Client: The target is the addiction module toxin RelE, from the Parcubacteria group.

Target sequence: MLTLDLGKQADRFIQKLPQKHAAQIMRKLLELQTNPYPPDHKLLRGFSYLYSRVDSGEYRIVYMVKSPLIIVRIVGKRNDNEVYKRLKRMDG

Starting minibinder: MRSLVSLHAALVAAQMAGDERRARRARRRFIRALRRAGLRSAERVKAETRRTMRRLWRRRPERLFSERQLELYADVVIDEVRDEARRAGR

Co-folded model of the target and the binder:
């Protein structure tokens, strides 16, 4: 089981959501702690680190596994290119 | 109810730490206690855990997410345990 590290951007994003949506995302994060590569995950190319993404409803979760941690870098809306622009700025 | 709150908190702590053996033990103990108290007790446990843990959560300097997100995490954990207890205890 991985230790969940919720990055500051992700924490602030989830905090602003309606409780139902925040709970939906948190439930997905719990699942990732035990199965970090579910069938619907995708690896992201073009970054310095090996990031993965999953979707939960209308939201996209970008994370990386650095055992024993699962680090959630960004949470954003699924159809918003800002998620990838922000990730590029953080990736260095 | 104090016992349920303590068992809930122990399970949450084990899961947050990623300690799978400890989490499995805590989960079994919590399921048994929840069945003895009745599965409807889960909603009272959420409320009492929030009240009891509010001060402790504020004092934890190594927290990996905010107090609100920790509350949400704890709530989701007990909902999953209640669902498991319902399936296993037919």
């Amino acid at each position: 089981m991985l230790t969940l590290d919720l990055g500051k951007q992700a924490d602030r994003f989830i905090q602003k959501l309606p409780q139902k949506h925040a709970a939906q995302i948190m439930r997905k994060l719990l699942e990732l702690q035990t199965n970090p590569y579910p069938p619907d995950h995708k690896l992201l190319r073009g970054f310095s680190y090996l990031y993965s993404r999953v979707d939960s409803g209308e939201y996209r979760i970008v994370y990386m596994v650095k055992s024993p941690l699962i680090i959630v870098r960004i949470v954003g809306k699924r159809n918003d290119n800002e998620v990838y622009k922000r990730l590029k700025r953080m990736d260095g | 109810m104090r016992s349920l709150v303590s068992l809930h908190a122990a399970l949450v702590a084990a899961q947050m730490a990623g300690d799978e053996r400890r989490a499995r033990r805590a989960r079994r103990r919590f399921i048994r206690a929840l069945r003895r108290a009745g599965l409807r007790s889960a909603e009272r446990v959420k409320a009492e855990t929030r009240r009891t843990m509010r001060r402790l959560w504020r004092r934890r300097p190594e927290r990996l997410f905010s107090e609100r997100q920790l509350e949400l995490y704890a709530d989701v954990v007990i909902d999953e345990v209640r669902d498991e207890a319902r399936r296993a205890g037919r």

Consultant: All structures and effects on binding here are a model's predictions, presumably reasonable guesses, but not measurements.

Client: What do R27M, R55F and L64G do to the starting binder?

Consultant: The design underperforms in silico, with no reliable pose. Binder Arg27 and Arg55 have no stable target contacts to lose, while loop residue Leu64 grazes the target strand from Thr3 to Leu6. Glycine may loosen that loop, though its effect isn't isolated.

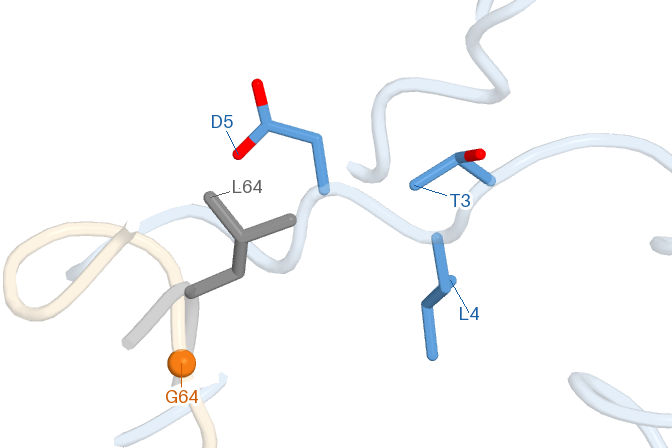
L64G near target Thr3, Leu4 and Asp5, with the old side chain gray, the new one orange and target residues blue. The close-ups each come from a single predicted structure, whose polar contacts are dashed; the text follows the consensus of the predictions, so the two can differ.

Client: What about Q15N, M16L and E80H?

Consultant: The calculation disfavors them, and placement is uncertain. In the baseline, still the starting binder, Gln15 in helix 1 rests against target Met1 and makes a backbone hydrogen bond to target Gln33. Shorter asparagine might fit less well. Binder Met16 and Glu80 have only glancing contacts.

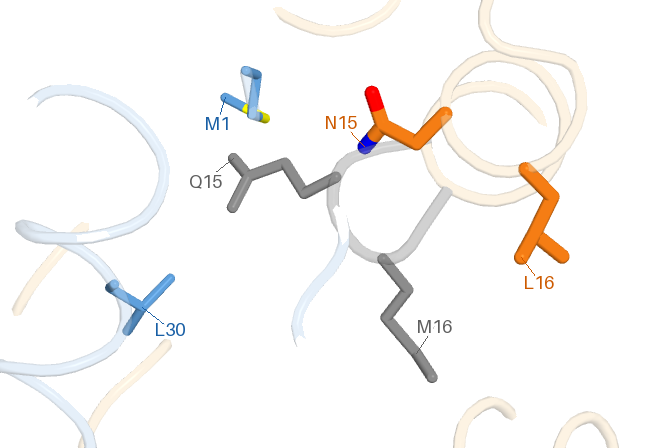
Q15N and M16L, overlaid on the earlier pose, with target Met1 and Leu30.

Client: And Q15E, R68L and Y73L?

Consultant: They are expected to hurt, and no dependable pose emerges. Binder Tyr73, in helix 4, lies against target Leu4, Met26 and Leu30 and hydrogen-bonds to Gln33. Leucine lacks its reach and hydroxyl. However, the binder's Gln15 and Arg68, which touch target Met1 and Gln15 respectively, change too.

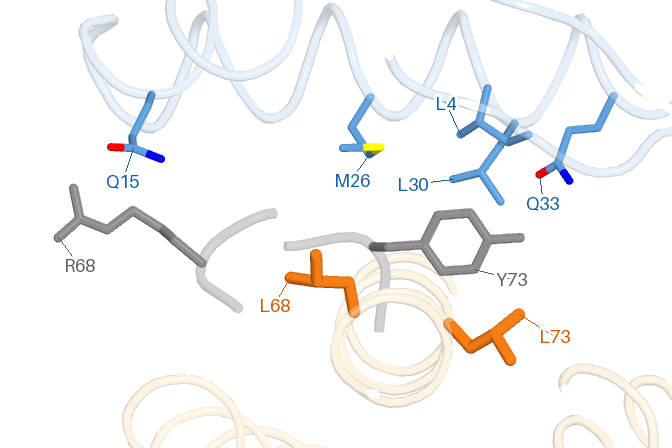
Y73L and R68L, overlaid on the earlier pose, with target Leu4, Gln15, Met26, Leu30 and Gln33.

Client: How do R59S, R68P and Q69M fare?

Consultant: The modelled interface improves greatly, making this the baseline. Binder Met69 keeps glutamine's contacts with target Leu6 and Ile14 and adds Asp11 and Gln15. A flexible, nonpolar chain plausibly suits this partly greasy patch. Binder Pro68 still touches target Gln15 and may steady the start of helix 4, while Ser59 stays off the interface.

Elsewhere, binder Leu64 gains a backbone hydrogen bond with target Leu6, and binder Asp83 a salt bridge with target Arg27. The credit belongs to the set.

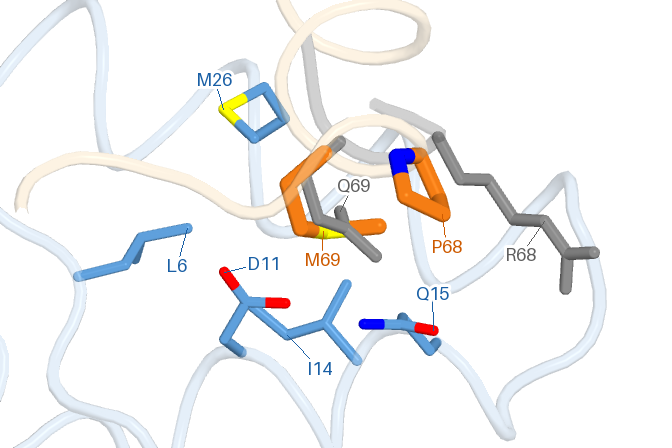
Q69M and R68P with target Leu6, Asp11, Ile14, Gln15 and Met26.

Client: What happens with L64V, L72K and Y73E?

Consultant: Predicted affinity decreases sharply, and the model cannot settle on a pose. Binder Leu72 normally sits against target Ala22, Ala23 and Met26. Putting charges there and at neighboring Tyr73 probably costs both packing and the energy of shedding water.

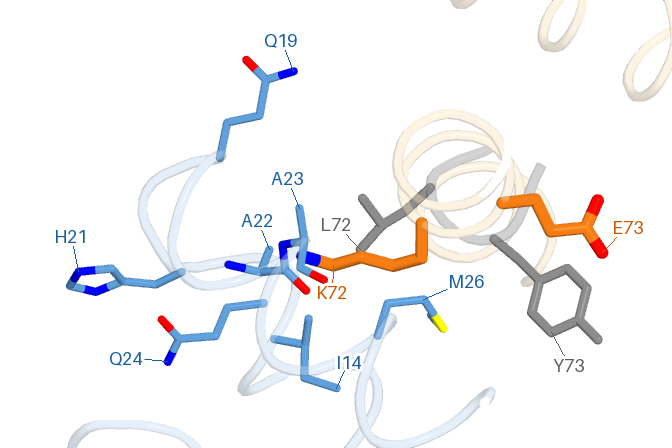
L72K and Y73E, overlaid on the earlier pose, with target Ile14, Ala22, Ala23 and Met26.

Client: Suppose we take M16G and L72I?

Consultant: That design underperforms badly in silico, without a trustworthy pose. Isoleucine is as nonpolar as leucine but branches nearer the backbone, which may spoil the fit against target Ala22, Ala23 and Met26. Alternatively, although binder Met16 only brushes target Thr3, glycine there could weaken helix 1.

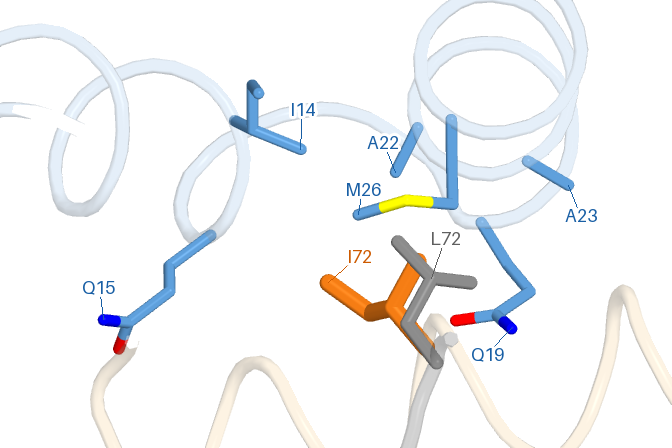
L72I with target Ile14, Ala22, Ala23 and Met26.

Client: And L64V with L72F?

Consultant: The calculation strongly disfavors the pair and leaves the binding position unresolved. Phenylalanine may be too bulky for Leu72's place on the target helix. Valine could also disturb the binder loop, where Leu64 touches target Asp5 and pairs with the Leu6 backbone. Both designs containing L64V also alter Leu72, so the effects can't be separated.

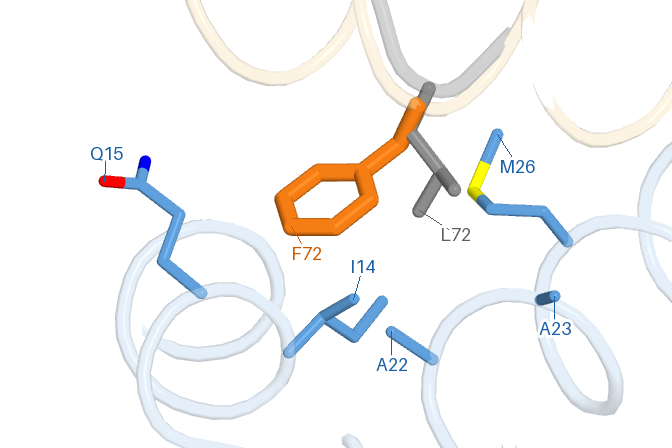
L72F with target Ile14, Ala22, Ala23 and Met26.

Client: What do M53I and F65M give?

Consultant: They are expected to help, and they join the baseline. Binder Met65 touches target Leu4 and Leu6 just as phenylalanine does, position 53 in helix 3 has no lasting target contact, and the salt bridge from binder Asp83 to target Arg27 disappears. The contacts don't explain the gain.

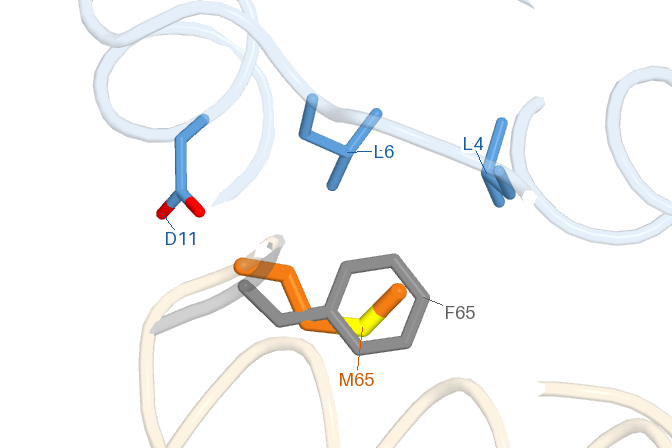
F65M with target Leu4, Leu6 and Asp11.

Client: How about R60L, L64R and E80I?

Consultant: This design outperforms the baseline in silico and replaces it. Binder Arg64 keeps the backbone bond to target Leu6, while adding a salt bridge to Asp5 and packing against the target's Leu69. Binder Ile80 gives up glutamate's salt bridge to target Arg27, but touches both that residue and Leu30.

Meanwhile, binder Asp83 regains its bridge to target Arg27, and binder Met69 reaches target Met26. Leu60 stays clear of the target. Charge pairing and broader nonpolar contact plausibly both contribute.

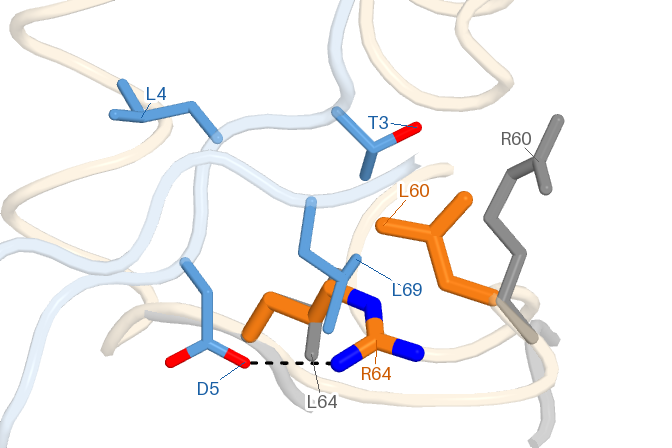
L64R and R60L with target Thr3, Leu4, Asp5 and Leu69.

Client: What is the result of D19M, R64F and V76K?

Consultant: The modelled interface deteriorates markedly. Binder Phe64 keeps the backbone bond and adds contact with target Thr3, but cannot form the salt bridge with Asp5. Binder Lys76 loses valine's contact with target Arg27 and brings a like charge near it, over nonpolar Ala23, Met26 and Leu30. Either could be costly. Binder position 19 loses only a faint contact with target Met1.

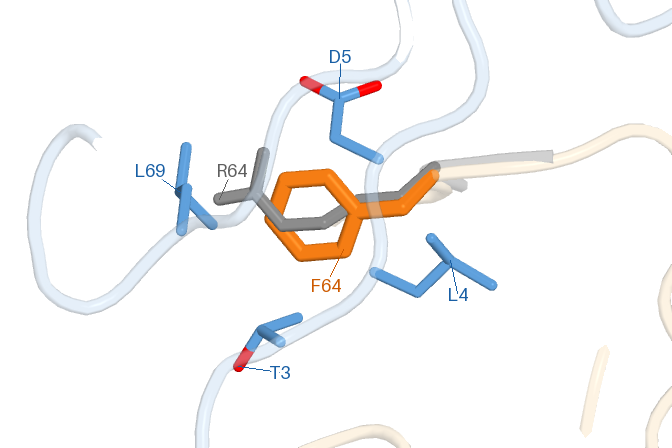
R64F with target Thr3, Leu4, Asp5 and Leu69.

Client: And R64G together with S66K?

Consultant: Predicted affinity decreases steeply. Binder Gly64 loses the links to target Asp5, Leu6 and Leu69, merely skimming Asp11. Binder Ser66 hydrogen-bonds to target Asp11 and Gln15, whereas lysine hardly meets either. A small, well-placed hydroxyl seems more useful here than a long chain, even one with a charge opposite to Asp11's.

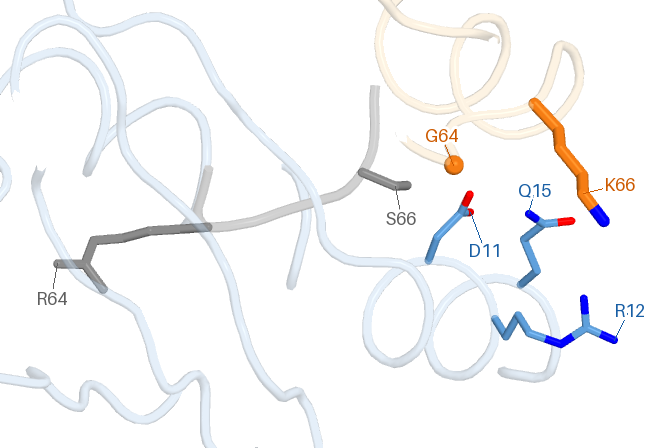
R64G and S66K, with the old binder overlaid on the new pose, near target Asp11, Arg12 and Gln15.

Client: Where do Q15V, M16Q and R64N lead?

Consultant: They are expected to hurt considerably. Binder Asn64 retains the backbone bond to target Leu6 and adds a hydrogen bond to the Leu4 backbone, but loses the Asp5 salt bridge and the Leu69 contact. Binder positions 15 and 16 disengage, and Glu20 in helix 2 lets go of target Met1. Two separate attachments thus appear to weaken together.

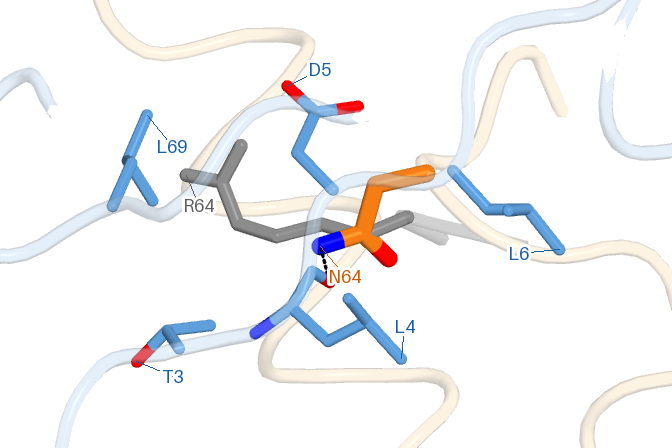
R64N with target Thr3, Leu4, Asp5, Leu6 and Leu69.

Client: What of D19E, L72P and D79Y?

Consultant: The design is heavily disfavored by the calculation. Binder Pro72 loses target Ala22 and Ala23 and scarcely reaches Met26. Unlike Pro68, it sits far enough into helix 4 to break backbone hydrogen bonding. Distortion could explain why binder Met65 also loses target Leu4, and binder Met69 loses target Asp11 and Met26. Positions 19 and 79 have marginal contacts at most.

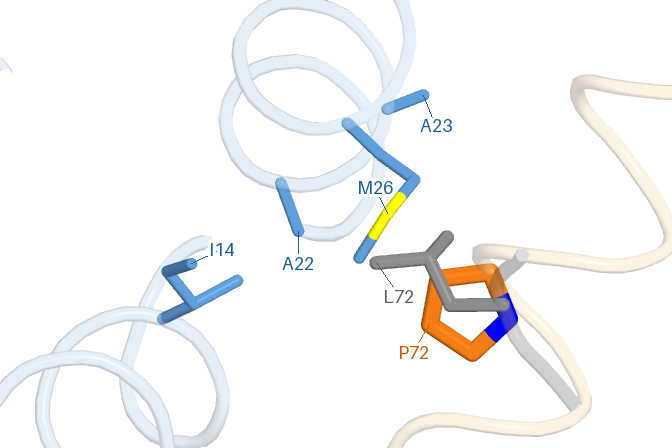
L72P with target Ile14, Ala22, Ala23 and Met26.

Client: How do Q15D, R64Q and I80L compare?

Consultant: The modelled interface deteriorates. Binder Gln64 keeps only the backbone bond, losing target Asp5 and Leu69. Binder Asp15 and Leu80 preserve their predecessors' contacts, yet binder Val76 and Val77 slip off target Leu30, and binder Met69 off target Met26. Both the missing charge and looser helix packing may matter.

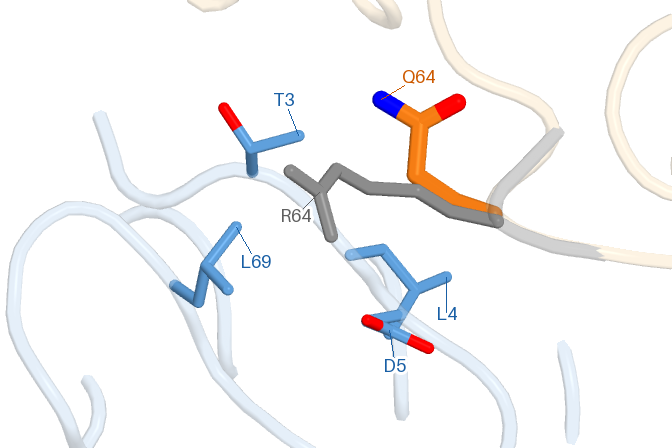
R64Q with target Thr3, Leu4, Asp5 and Leu69.

Client: What about Q15L, A17V and M65I?

Consultant: Predicted affinity is essentially unchanged, so the baseline stays. Binder Leu15 still touches target Met1, and the backbone at binder positions 15 and 17 gains hydrogen bonds to target Gln33 and Thr3 respectively. Binder Ile65 holds target Leu6 but loses Leu4. These changes may cancel, or each may matter little.

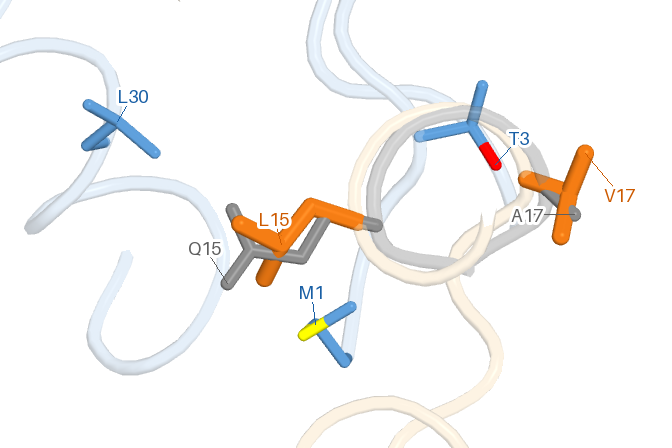
Q15L and A17V with target Met1, Thr3 and Leu30.

Client: And E20W, V76W and D83W?

Consultant: The design underperforms severely in silico, with no convincing pose. Tryptophan probably crowds binder Val76's place against target Ala23, Met26, Arg27 and Leu30. The other substitutions remove binder Glu20, which hydrogen-bonds to the target Met1 backbone, and Asp83, the partner of target Arg27.

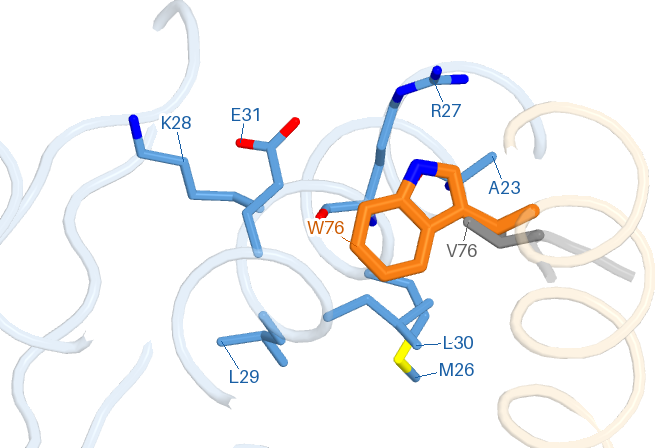
V76W, overlaid on the earlier pose, with target Ala23, Met26, Arg27 and Leu30.

Client: Which design is best overall?

Consultant: The one carrying M53I, R59S, R60L, L64R, F65M, R68P, Q69M and E80I. It far outperforms the start in silico, with a confidently predicted interface.

Its sequence: MRSLVSLHAALVAAQMAGDERRARRARRRFIRALRRAGLRSAERVKAETRRTIRRLWRSLPERRMSEPMLELYADVVIDIVRDEARRAGR

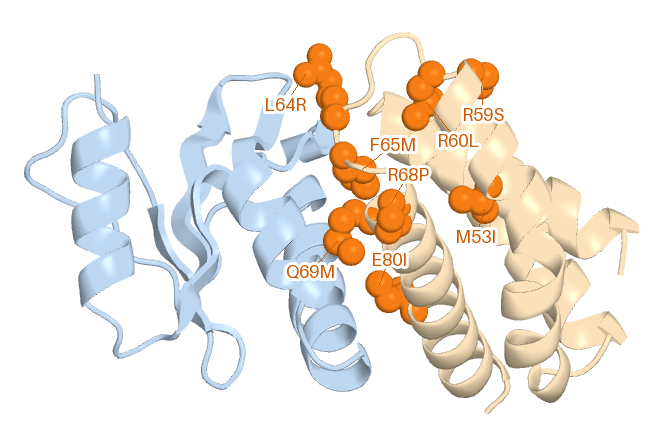
The final complex, with the target pale blue, the binder pale orange and side chains that differ from the start as orange spheres.

Client: So what does this target want from a binder?

Consultant: The predictions favor a mostly nonpolar face on binder helix 4. Met69 spans target Leu6, Ile14 and Met26, while Leu72, Val76, Val77 and Ile80 cover the target helix from Ala22 to Leu30. Binder Tyr73 combines packing with a hydrogen bond to target Gln33, and Pro68 is accommodated at the helix's start.

In the preceding binder loop, they favor Arg64 opposite target Asp5, backbone pairing with target Leu6, a nonpolar residue at 65, and Ser66 bonding to target Asp11 and Gln15. At the edges, binder Glu20 holds target Met1 and binder Asp83 pairs with target Arg27.

They argue against charges at binder positions 72, 73 and 76, large rings at 72 or 76, isoleucine or proline at 72, lysine at 66, and giving up Arg64. Because every design combines substitutions, these preferences for individual positions remain inferences.